Side-chain edits in a minibinder modelled against a bacterial cholesterol 7-desaturase

The target is a bacterial cholesterol 7-desaturase, an enzyme that introduces a double bond into cholesterol. The sequence used may represent one domain of it.

Target sequence: MMSDIEKRFPFDAYPKGWFQVAYSREVDAGQVIGLHYFGRRLICYRGDSGAAYVLDAYCPHLGADIAVGGTVIEECVTCPFHGWRFDATGHNVEIPYAKSVNRTAKLHAWPTVERAGIVFVWYSASSTEPEWELPKIPESDDAAFTFYAPESARWKFRSHPQEVCENTVDIAHFATVHGVSGFGDLDLETEGHRLRAVAEVTFQTPRGPVSGAVDSELFGMGLDVVRHRGLGRSCTLLTVTPIDGEFVDARYTFFVQTDQESGEMTRMGLGFARDFCRQIEQDIPIWENKIYRDRPQLARGEGAINDFRAWARHSYEEATA

The starting design is a helical minibinder of 63 residues: SSFMYFIMQIVYYLKEILDFLKDEEAEEFLKNVKEDLKKMGFSDEIIEKIIKILKDYIEERNK

Here is the predicted structure of the unmutated complex.
């Protein structure tokens, strides 16, 4: 635990990008739920079309929390206090006791996408339009995989999304916490909001060589997609969302191979999912009790940390025309 | 977190290989895999831990 007088992170802003705020299953048709992310109270609701929307929660009239008793009408949400109705863009579209709307009454509307069973919102400090699209997750539409997102695969802890994402390139962390000397430097490939770390492995077996790849891909600071390909396949999503300037909400979502005969998730795939959860639980006490060094003292071979930090600047840069 | 994953991915591939092999082949594989793990840079101590995990996996699978 750092002392109350020491700054733990040099970050003054949240990183921009797509961030999970809910699972699709958490917001039923016609339901309004309350959320707390980016230091703000939000709502998520599902309209008659089946689309999910995210707005600021406090009605601009007299400040009622729309999550507490709000209702859905078509693609709009209605404040429970005086019945003011707001569309998916946050504009007032009806006041039930007046002949006209209030054209200045607006809730901030968060750009929202549902992908892979997850509700994502776009965050930027200047409230810009999304600058990039979430990746497709083909495993989410493939019967060879089963969606598995247990309640126990979610953690709230004192950290920052960049701190969590930096682990992708921290080879010494592997050696210390998980008991492995690294293979040497990871090759990192970057393109704008994306960073990909790939290592290929081959094992000799009595039936010949078997090859696979360890493949991790960051999409901004809010989504890490981890895949393996070999004799079997898996896809694991880690999402990290700022609750506020001190805490993050991290979740694993698994796409586990389905046993074709039983129709259930494979035993090995479930074991692997449990291993992911165990490993993050080992990291959390360390993350909660460290500071983030702006100018780290690095060993030879740790150059990937500098490359990650150079890439990380993309999440804090304004879009250009 | 995806970083923690590196060891788990190695162990996961090794478990998949063990499931693919028959029992006698799996024993031959375990005897020989230490050399591949050394080439990857794992210390002897870590290799022994990995081998123990794999042996425990085989025992649990066979229940």
């Amino acid at each position: 635990m750092m002392s109350d007088i020491e700054k733990r992170f040099p970050f003054d802003a949240y990183p921009k990008g797509w961030f999970q705020v809910a699972y699709s299953r958490e917001v039923d048709a016609g339901q309004v739920i309350g959320l707390h992310y980016f230091g703000r109270r939000l709502i998520c609701y599902r309209g008659d079309s089946g689309a999910a929307y995210v707005l600021d929660a406090y009605c601009p009239h007299l400040g009622a929390d729309i999550a507490v008793g709000g209702t859905v009408i078509e693609e709009c949400v209605t404040c429970p206090f005086h019945g003011w109705r707001f569309d998916a863009t946050g504009h007032n579209v009806e006041i039930p006791y007046a002949k006209s709307v209030n054209r200045t009454a607006k809730l901030h509307a968060w750009p929202t996408v549902e992908r892979a069973g997850i509700v994502f919102v776009w965050y930027s400090a200047s409230s810009t339009e999304p600058e990039w699209e979430l990746p497709k997750i083909p495993e989410s539409d493939d019967a060879a995989f089963t969606f598995y997102a247990p309640e126990s695969a979610r953690w709230k802890f004192r950290s920052h999304p960049q701190e969590v994402c930096e682990n992708t390139v921290d080879i010494a962390h592997f050696a210390t916490v998980h008991g492995v000397s690294g293979f040497g430097d990871l090759d990192l490939e970057t393109e704008g909001h994306r960073l990909r770390a790939v290592a290929e492995v081959t094992f000799q077996t009595p039936r010949g060589p078997v090859s696979g790849a360890v493949d991790s891909e960051l999409f901004g600071m809010g989504l890490d997609v981890v895949r393996h390909r070999g004799l079997g396949r898996s896809c694991t999503l880690l999402t990290v969302t700022p609750i506020d300037g001190e805490f993050v909400d991290a979740r694993y979502t698994f796409f586990v191979q389905t046993d074709q005969e039983s129709g259930e998730m494979t035993r090995m795939g479930l074991g692997f999912a449990r291993d992911f959860c165990r490993q993050i639980e080992q990291d959390i006490p360390i993350w909660e009790n460290k500071i983030y060094r702006d100018r780290p003292q690095l060993a030879r071979g740790e150059g990937a940390i500098n490359d990650f930090r150079a890439w990380a600047r993309h999440s804090y840069e304004e879009a250009t025309a | 977190s995806s970083f923690m994953y590196f060891i788990m991915q190695i162990v996961y591939y090794l478990k998949e290989i063990l499931d693919f092999l028959k029992d006698e082949e799996a024993e031959e594989f375990l005897k020989n895999v230490k050399e591949d793990l050394k080439k990857m840079g794992f210390s002897d101590e870590i290799i022994e831990k990995i081998i123990k995990i794999l042996k425990d996996y085989i025992e649990e699978r066979n229940k």

The site combines target helices bearing Phe174, Met268, Phe272 and Phe276, strands bearing Val201, Phe203 and His228, and loops that include Thr205 to Arg207 and Leu231. The binder meets it with its first two helices and the loop between them. Below, residues numbered up to 63 belong to the binder and higher numbers to the target.

All structures and binding effects are computed estimates that only experiments could confirm. Each candidate is made from the running best and compared with it.

(1) K15D/L21Y is expected to be a much weaker binder, and it yields no reliable model of the complex. In the starting design, Lys15 only grazes the target's Met268 and Asp275, while loop residue Leu21 rests on Thr205, Pro206 and Arg207. Aspartate could repel Asp275, or tyrosine could crowd the target loop, but the effects cannot be separated. Neither edit is kept.

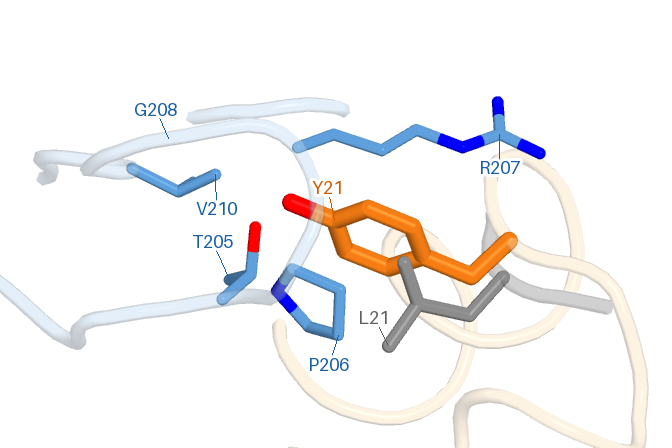
L21Y, overlaid on the earlier pose near target Thr205, Pro206 and Arg207, with the old side chain gray, the new one orange and target residues blue. The close-ups each come from a single predicted structure, whose polar contacts are dashed; the text follows the consensus of the predictions, so the two can differ.

(2) With E16L, predicted affinity is essentially unchanged. Glu16, in the first helix, lies against the target's Leu231, Gly232 and Met268 and hydrogen-bonds to the Gly232 backbone. Leucine gives up that bond but still meets Leu231 and Met268, so nonpolar contact may make up for it. The starting design remains the running best.

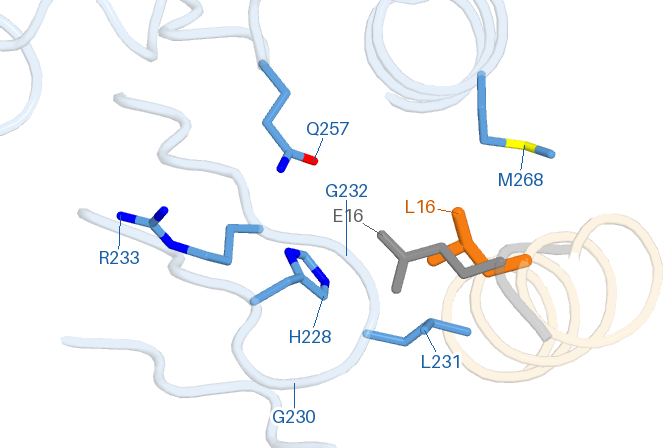
E16L beside target Leu231, Gly232 and Met268.

(3) For I7L/E25S, the predicted effect is strongly negative, with no dependable pose. Ile7 in the first helix has no steady target contact, whereas Glu25 in the second lies on the target's Pro206 and forms a salt bridge with Arg207. Serine is too short and lacks the charge to replace that bridge. This is a plausible cause, although I7L could also disturb the binder's own packing. Both edits are dropped.

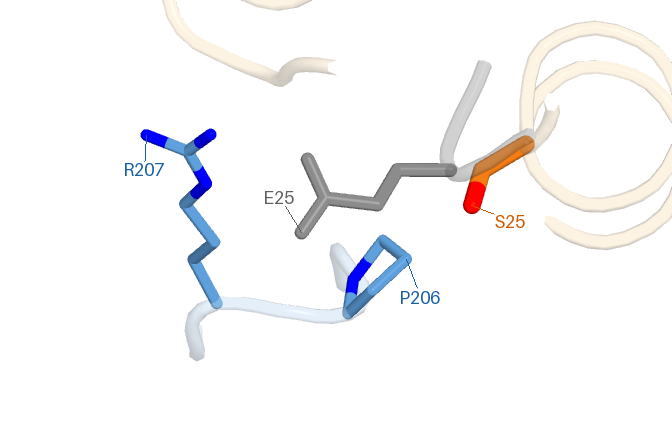
E25S, overlaid on the earlier pose, with target Pro206 and Arg207.

(4) E28K is expected to hurt binding. Position 28, in the second helix, touches the target's Pro206 as either glutamate or lysine, but the binder's Lys22 now sits close to Arg207. Reversing the charge may make this part of the binder too positive for the arginine-bearing loop. Glu28 stays.

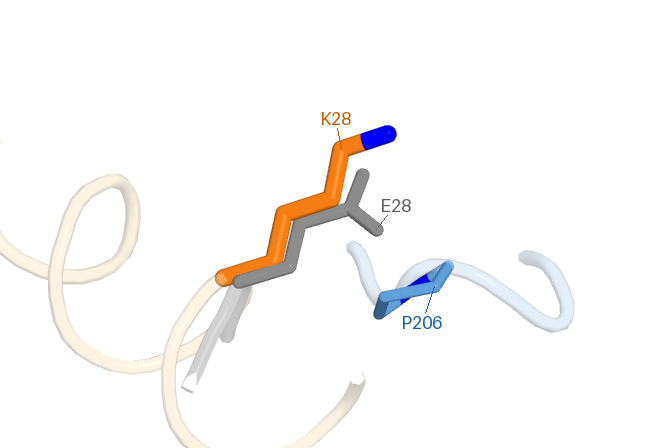
E28K next to target Pro206.

(5) S2G is expected to be a stronger binder. Ser2, at the start of the first helix, has no lasting target contact, while the backbone of Gly2 hydrogen-bonds to the target's Asn167 and Asp170. Phe6 also gains contact with Ile171, and Gln9 with Phe272. Removing the side chain probably lets the helix tip settle closer to the target. This candidate becomes the running best.

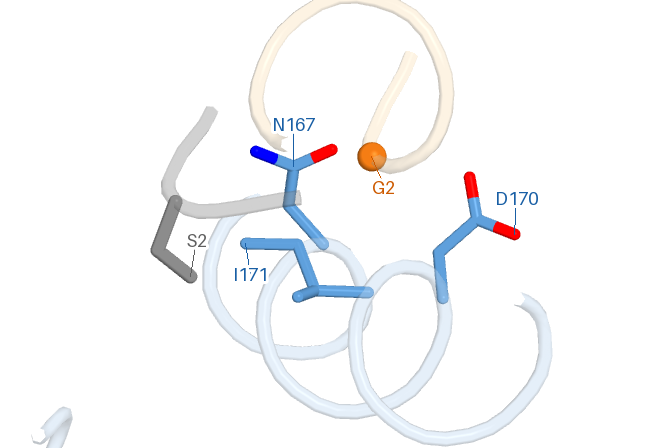
S2G near target Asn167, Asp170 and Ile171, with the old binder overlaid on the new pose.

(6) F6I lowers predicted affinity sharply. Phe6, in the first helix, fits among the target's Ile171, Phe174 and Phe183. Isoleucine keeps Phe183 and reaches Val214, but leaves Ile171 and Phe174. The backbone hydrogen bonds from Ser1 to Asp283 and from Gly2 to Asn167 also disappear. A smaller, branched side chain seems unable to fill this aromatic pocket, and Phe6 is retained.

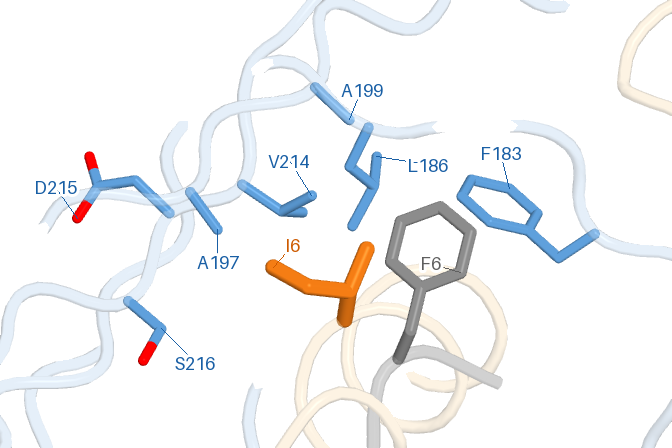
F6I near target Phe183, Ala199 and Val214, with the old binder overlaid on the new pose.

(7) The predicted effect of Y5P is negative. Tyr5 lies against the target's Phe276 and Gln279, which proline only brushes, and the backbone bonds made by Ser1 and Gly2 are lost. Proline removes a broad ring and a backbone NH, so it probably both thins the packing and alters the first helical turn. The edit is set aside.

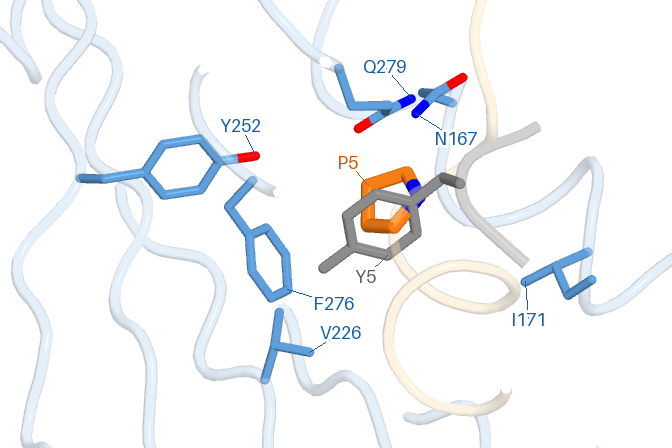
Y5P with target Asn167, Tyr252, Phe276 and Gln279.

(8) Y13E is expected to hurt binding severely, and no convincing pose emerges. Tyr13, midway along the first helix, covers target strand residues including Val201 and His228, and hydrogen-bonds to the backbones of Ala213 and Arg229. Glutamate would put a charge into this largely nonpolar patch, where shedding its water is likely to be costly. The running best is unchanged.

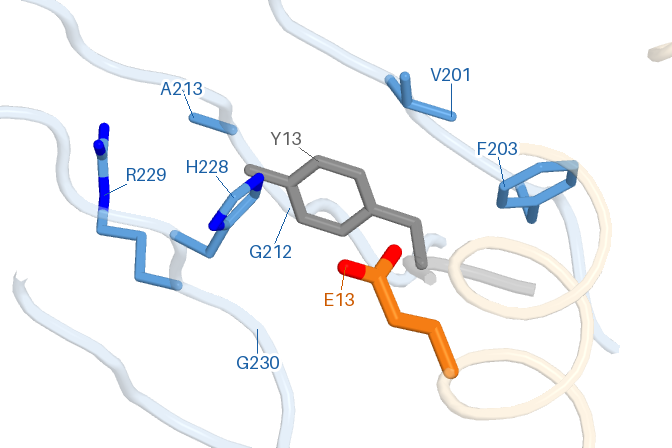
Y13E among target Val201, Phe203, Ala213, His228 and Arg229.

(9) Predicted affinity is far lower for L14R/M40Y, which also lacks a trustworthy pose. Leu14 in the first helix and Met40 in the second both press on the target's Phe203, and Met40 also meets Val201. Arginine brings charge to this hydrophobic cluster, and tyrosine brings rigid bulk. Either could disrupt it, and neither is carried forward.

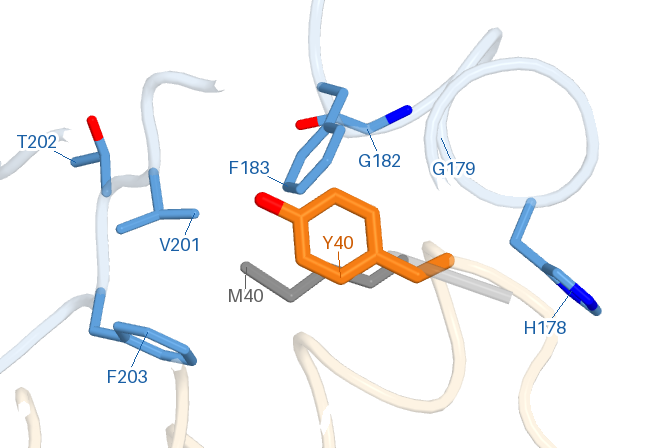
M40Y, overlaid on the earlier pose, near target Phe183, Val201 and Phe203.

(10) E16K is expected to be a much weaker binder. Lysine contacts the target's Leu231, Gly232 and Met268, but loses the glutamate's hydrogen bond to Gly232, and the backbone bonds of Ser1 and Gly2 vanish too. Leucine lost the Gly232 bond without a predicted penalty, so the positive charge is the likelier problem, perhaps because the target's Arg233 is nearby. Glu16 is kept.

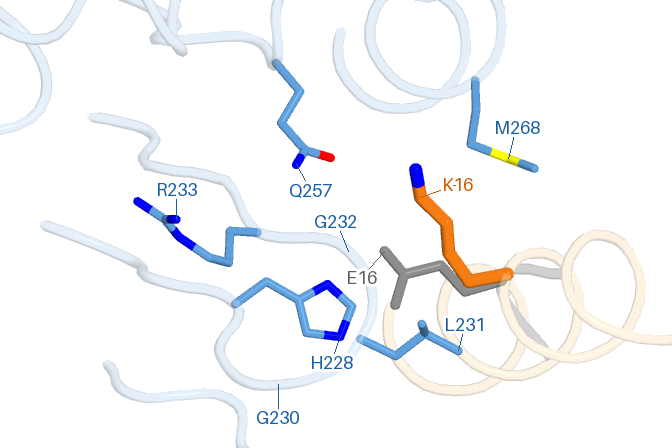
E16K beside target Leu231, Gly232, Arg233 and Met268.

(11) F6L/Y12S has a large negative predicted effect, leaving the complex without a credible pose. Both edits remove rings from the first helix: Phe6 from its pocket by the target's Phe174, and Tyr12 from His228, Met268 and Phe272. F6I suggests that the first loss could be enough, while serine would cover little of the tyrosine's surface. Their shares are unknown, and both are discarded.

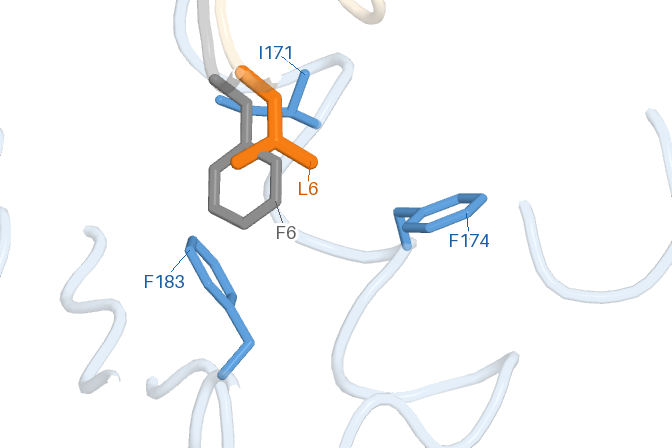
F6L with target Ile171, Phe174 and Phe183.

(12) With E16D/K22Q, predicted affinity is again much lower. Aspartate preserves the contact with the target's Leu231 and the hydrogen bond to Gly232, and loop position 22 only skims Arg207 before and after. Farther away, the Ser1 bond to Asp283, the Gly2 bond to Asp170 and the Met8 contact with Phe276 are lost. The shorter aspartate might pull the helix out of place, but the local contacts do not explain the result, and K22Q may contribute. The pair is not adopted.

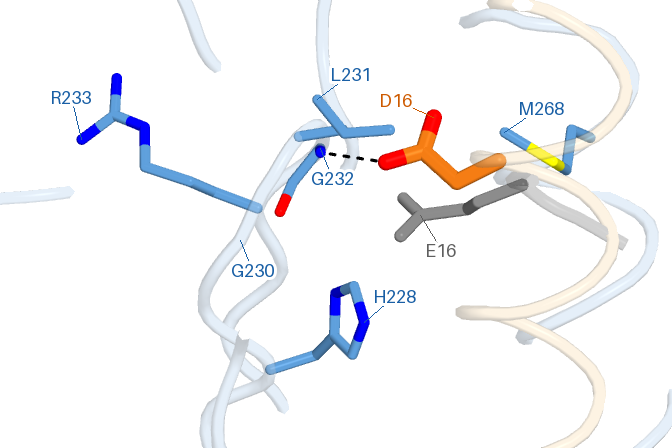
E16D near target His228, Leu231 and Gly232.

(13) F20H is expected to hurt binding. Phe20, at the end of the first helix, leans on the target's Arg207 and Leu231. Histidine keeps Leu231 and forms a backbone hydrogen bond with Arg207, but no longer packs against it. The new bond apparently does not repay the loss of a larger, less polar ring, so Phe20 stays.

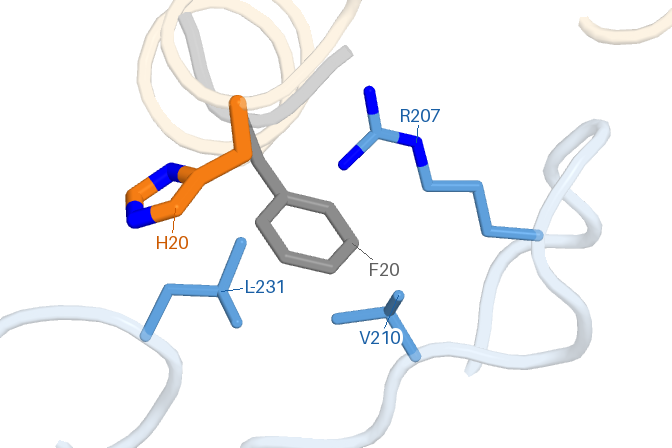
F20H with target Arg207, Val210 and Leu231.

(14) M8L gives a lower predicted affinity. Met8, in the first helix, spans the target's Phe272, Asp275 and Phe276. Leucine trades Phe272 for Gln279, and Gly2 loses its bond to Asp170. The longer, unbranched methionine probably follows this aromatic surface better, and it is retained.

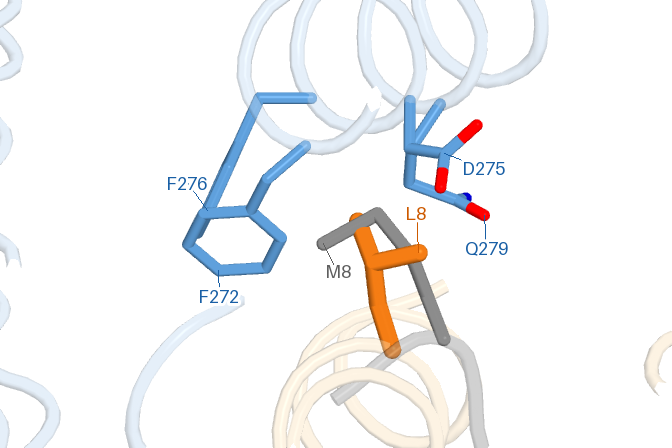
M8L against target Phe272, Asp275, Phe276 and Gln279.

(15) N32L is expected to help binding. Asn32, in the second helix, makes no consistent target contact, whereas leucine lies against the target's Gln204 and Thr205. Nearby contacts rearrange: Ile17 and Phe29 leave Phe203, and Ile10 takes it up. The gain plausibly comes from covering more of the target's surface with a nonpolar side chain that also favors a helix. N32L joins S2G in the running best.

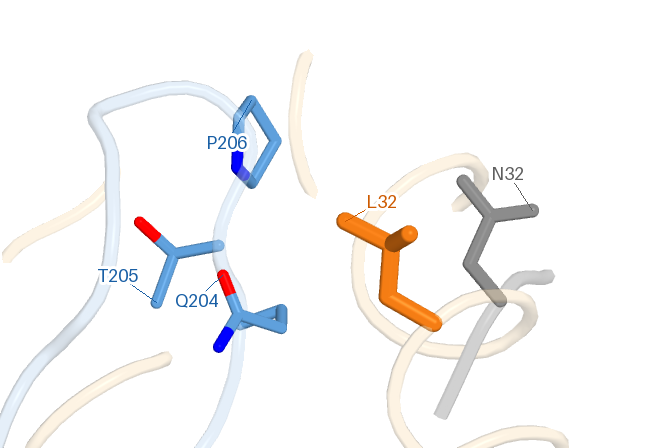
N32L beside target Gln204, Thr205 and Pro206.

(16) For F3L/Y13I, the predicted effect is positive. In the running best, Phe3 only grazes the target's Asp170 and Ile171, while Leu3 packs against Phe174. Tyr13, which by now hydrogen-bonds to the backbone from Val210 to Gly212, gives way to an isoleucine resting on Phe203. Elsewhere, Tyr5 gains a hydrogen bond to Asp283, Phe6 reaches Ala199 and Glu16 meets His228. The smaller side chains may let the helix seat better, though neither edit can be credited alone. Taken with Y13E, this suggests that position 13 needs nonpolar character more than tyrosine's hydrogen bonds. Both edits are kept.

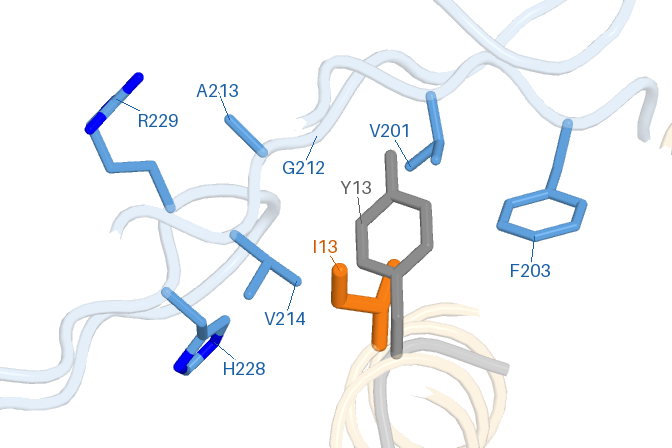
Y13I among target Val201, Phe203, Ala213 and His228.

The overall best carries S2G/F3L/Y13I/N32L. Its predicted affinity is much higher than that of the starting design, and its interface is modelled with confidence.

Final sequence: SGLMYFIMQIVYILKEILDFLKDEEAEEFLKLVKEDLKKMGFSDEIIEKIIKILKDYIEERNK

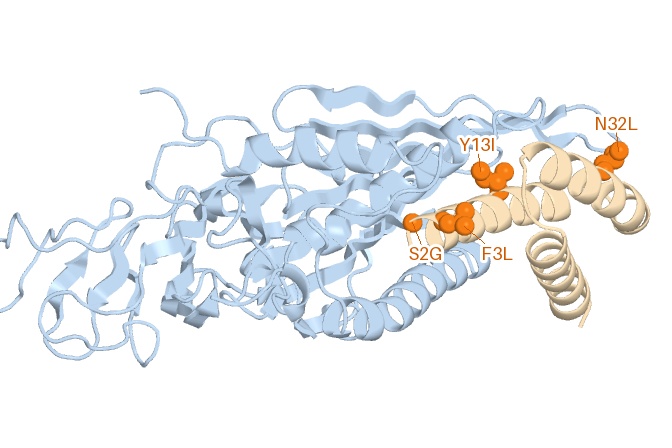
The final complex, with the target pale blue, the binder pale orange and the side chains that differ from the start as orange spheres.

For this target, the predictions favor a largely nonpolar first helix with a closely seated tip. Glycine at binder position 2 allows backbone bonds to the target's Asn167 and Asp170. Position 6 prefers phenylalanine for the pocket formed by Ile171, Phe174 and Phe183, while Tyr5 and the flexible Met8 suit the surface around Phe276. Tyr12 appears worth keeping against His228 and Phe272, and the combination of Leu3 and Ile13 is favored.

Farther along, the models favor hydrophobic side chains at 13, 14 and 40 around the target's Phe203, phenylalanine at 20 and leucine at 32. Acidic residues at 25 and 28 suit the Arg207 loop, and position 16 accepts glutamate or leucine. The evidence for positions 3, 12, 13, 14, 25 and 40 rests wholly or partly on paired edits. The predictions argue against proline at 5, smaller aliphatic residues at 6, leucine at 8, an acid at 13, histidine at 20 and lysine at 16 or 28.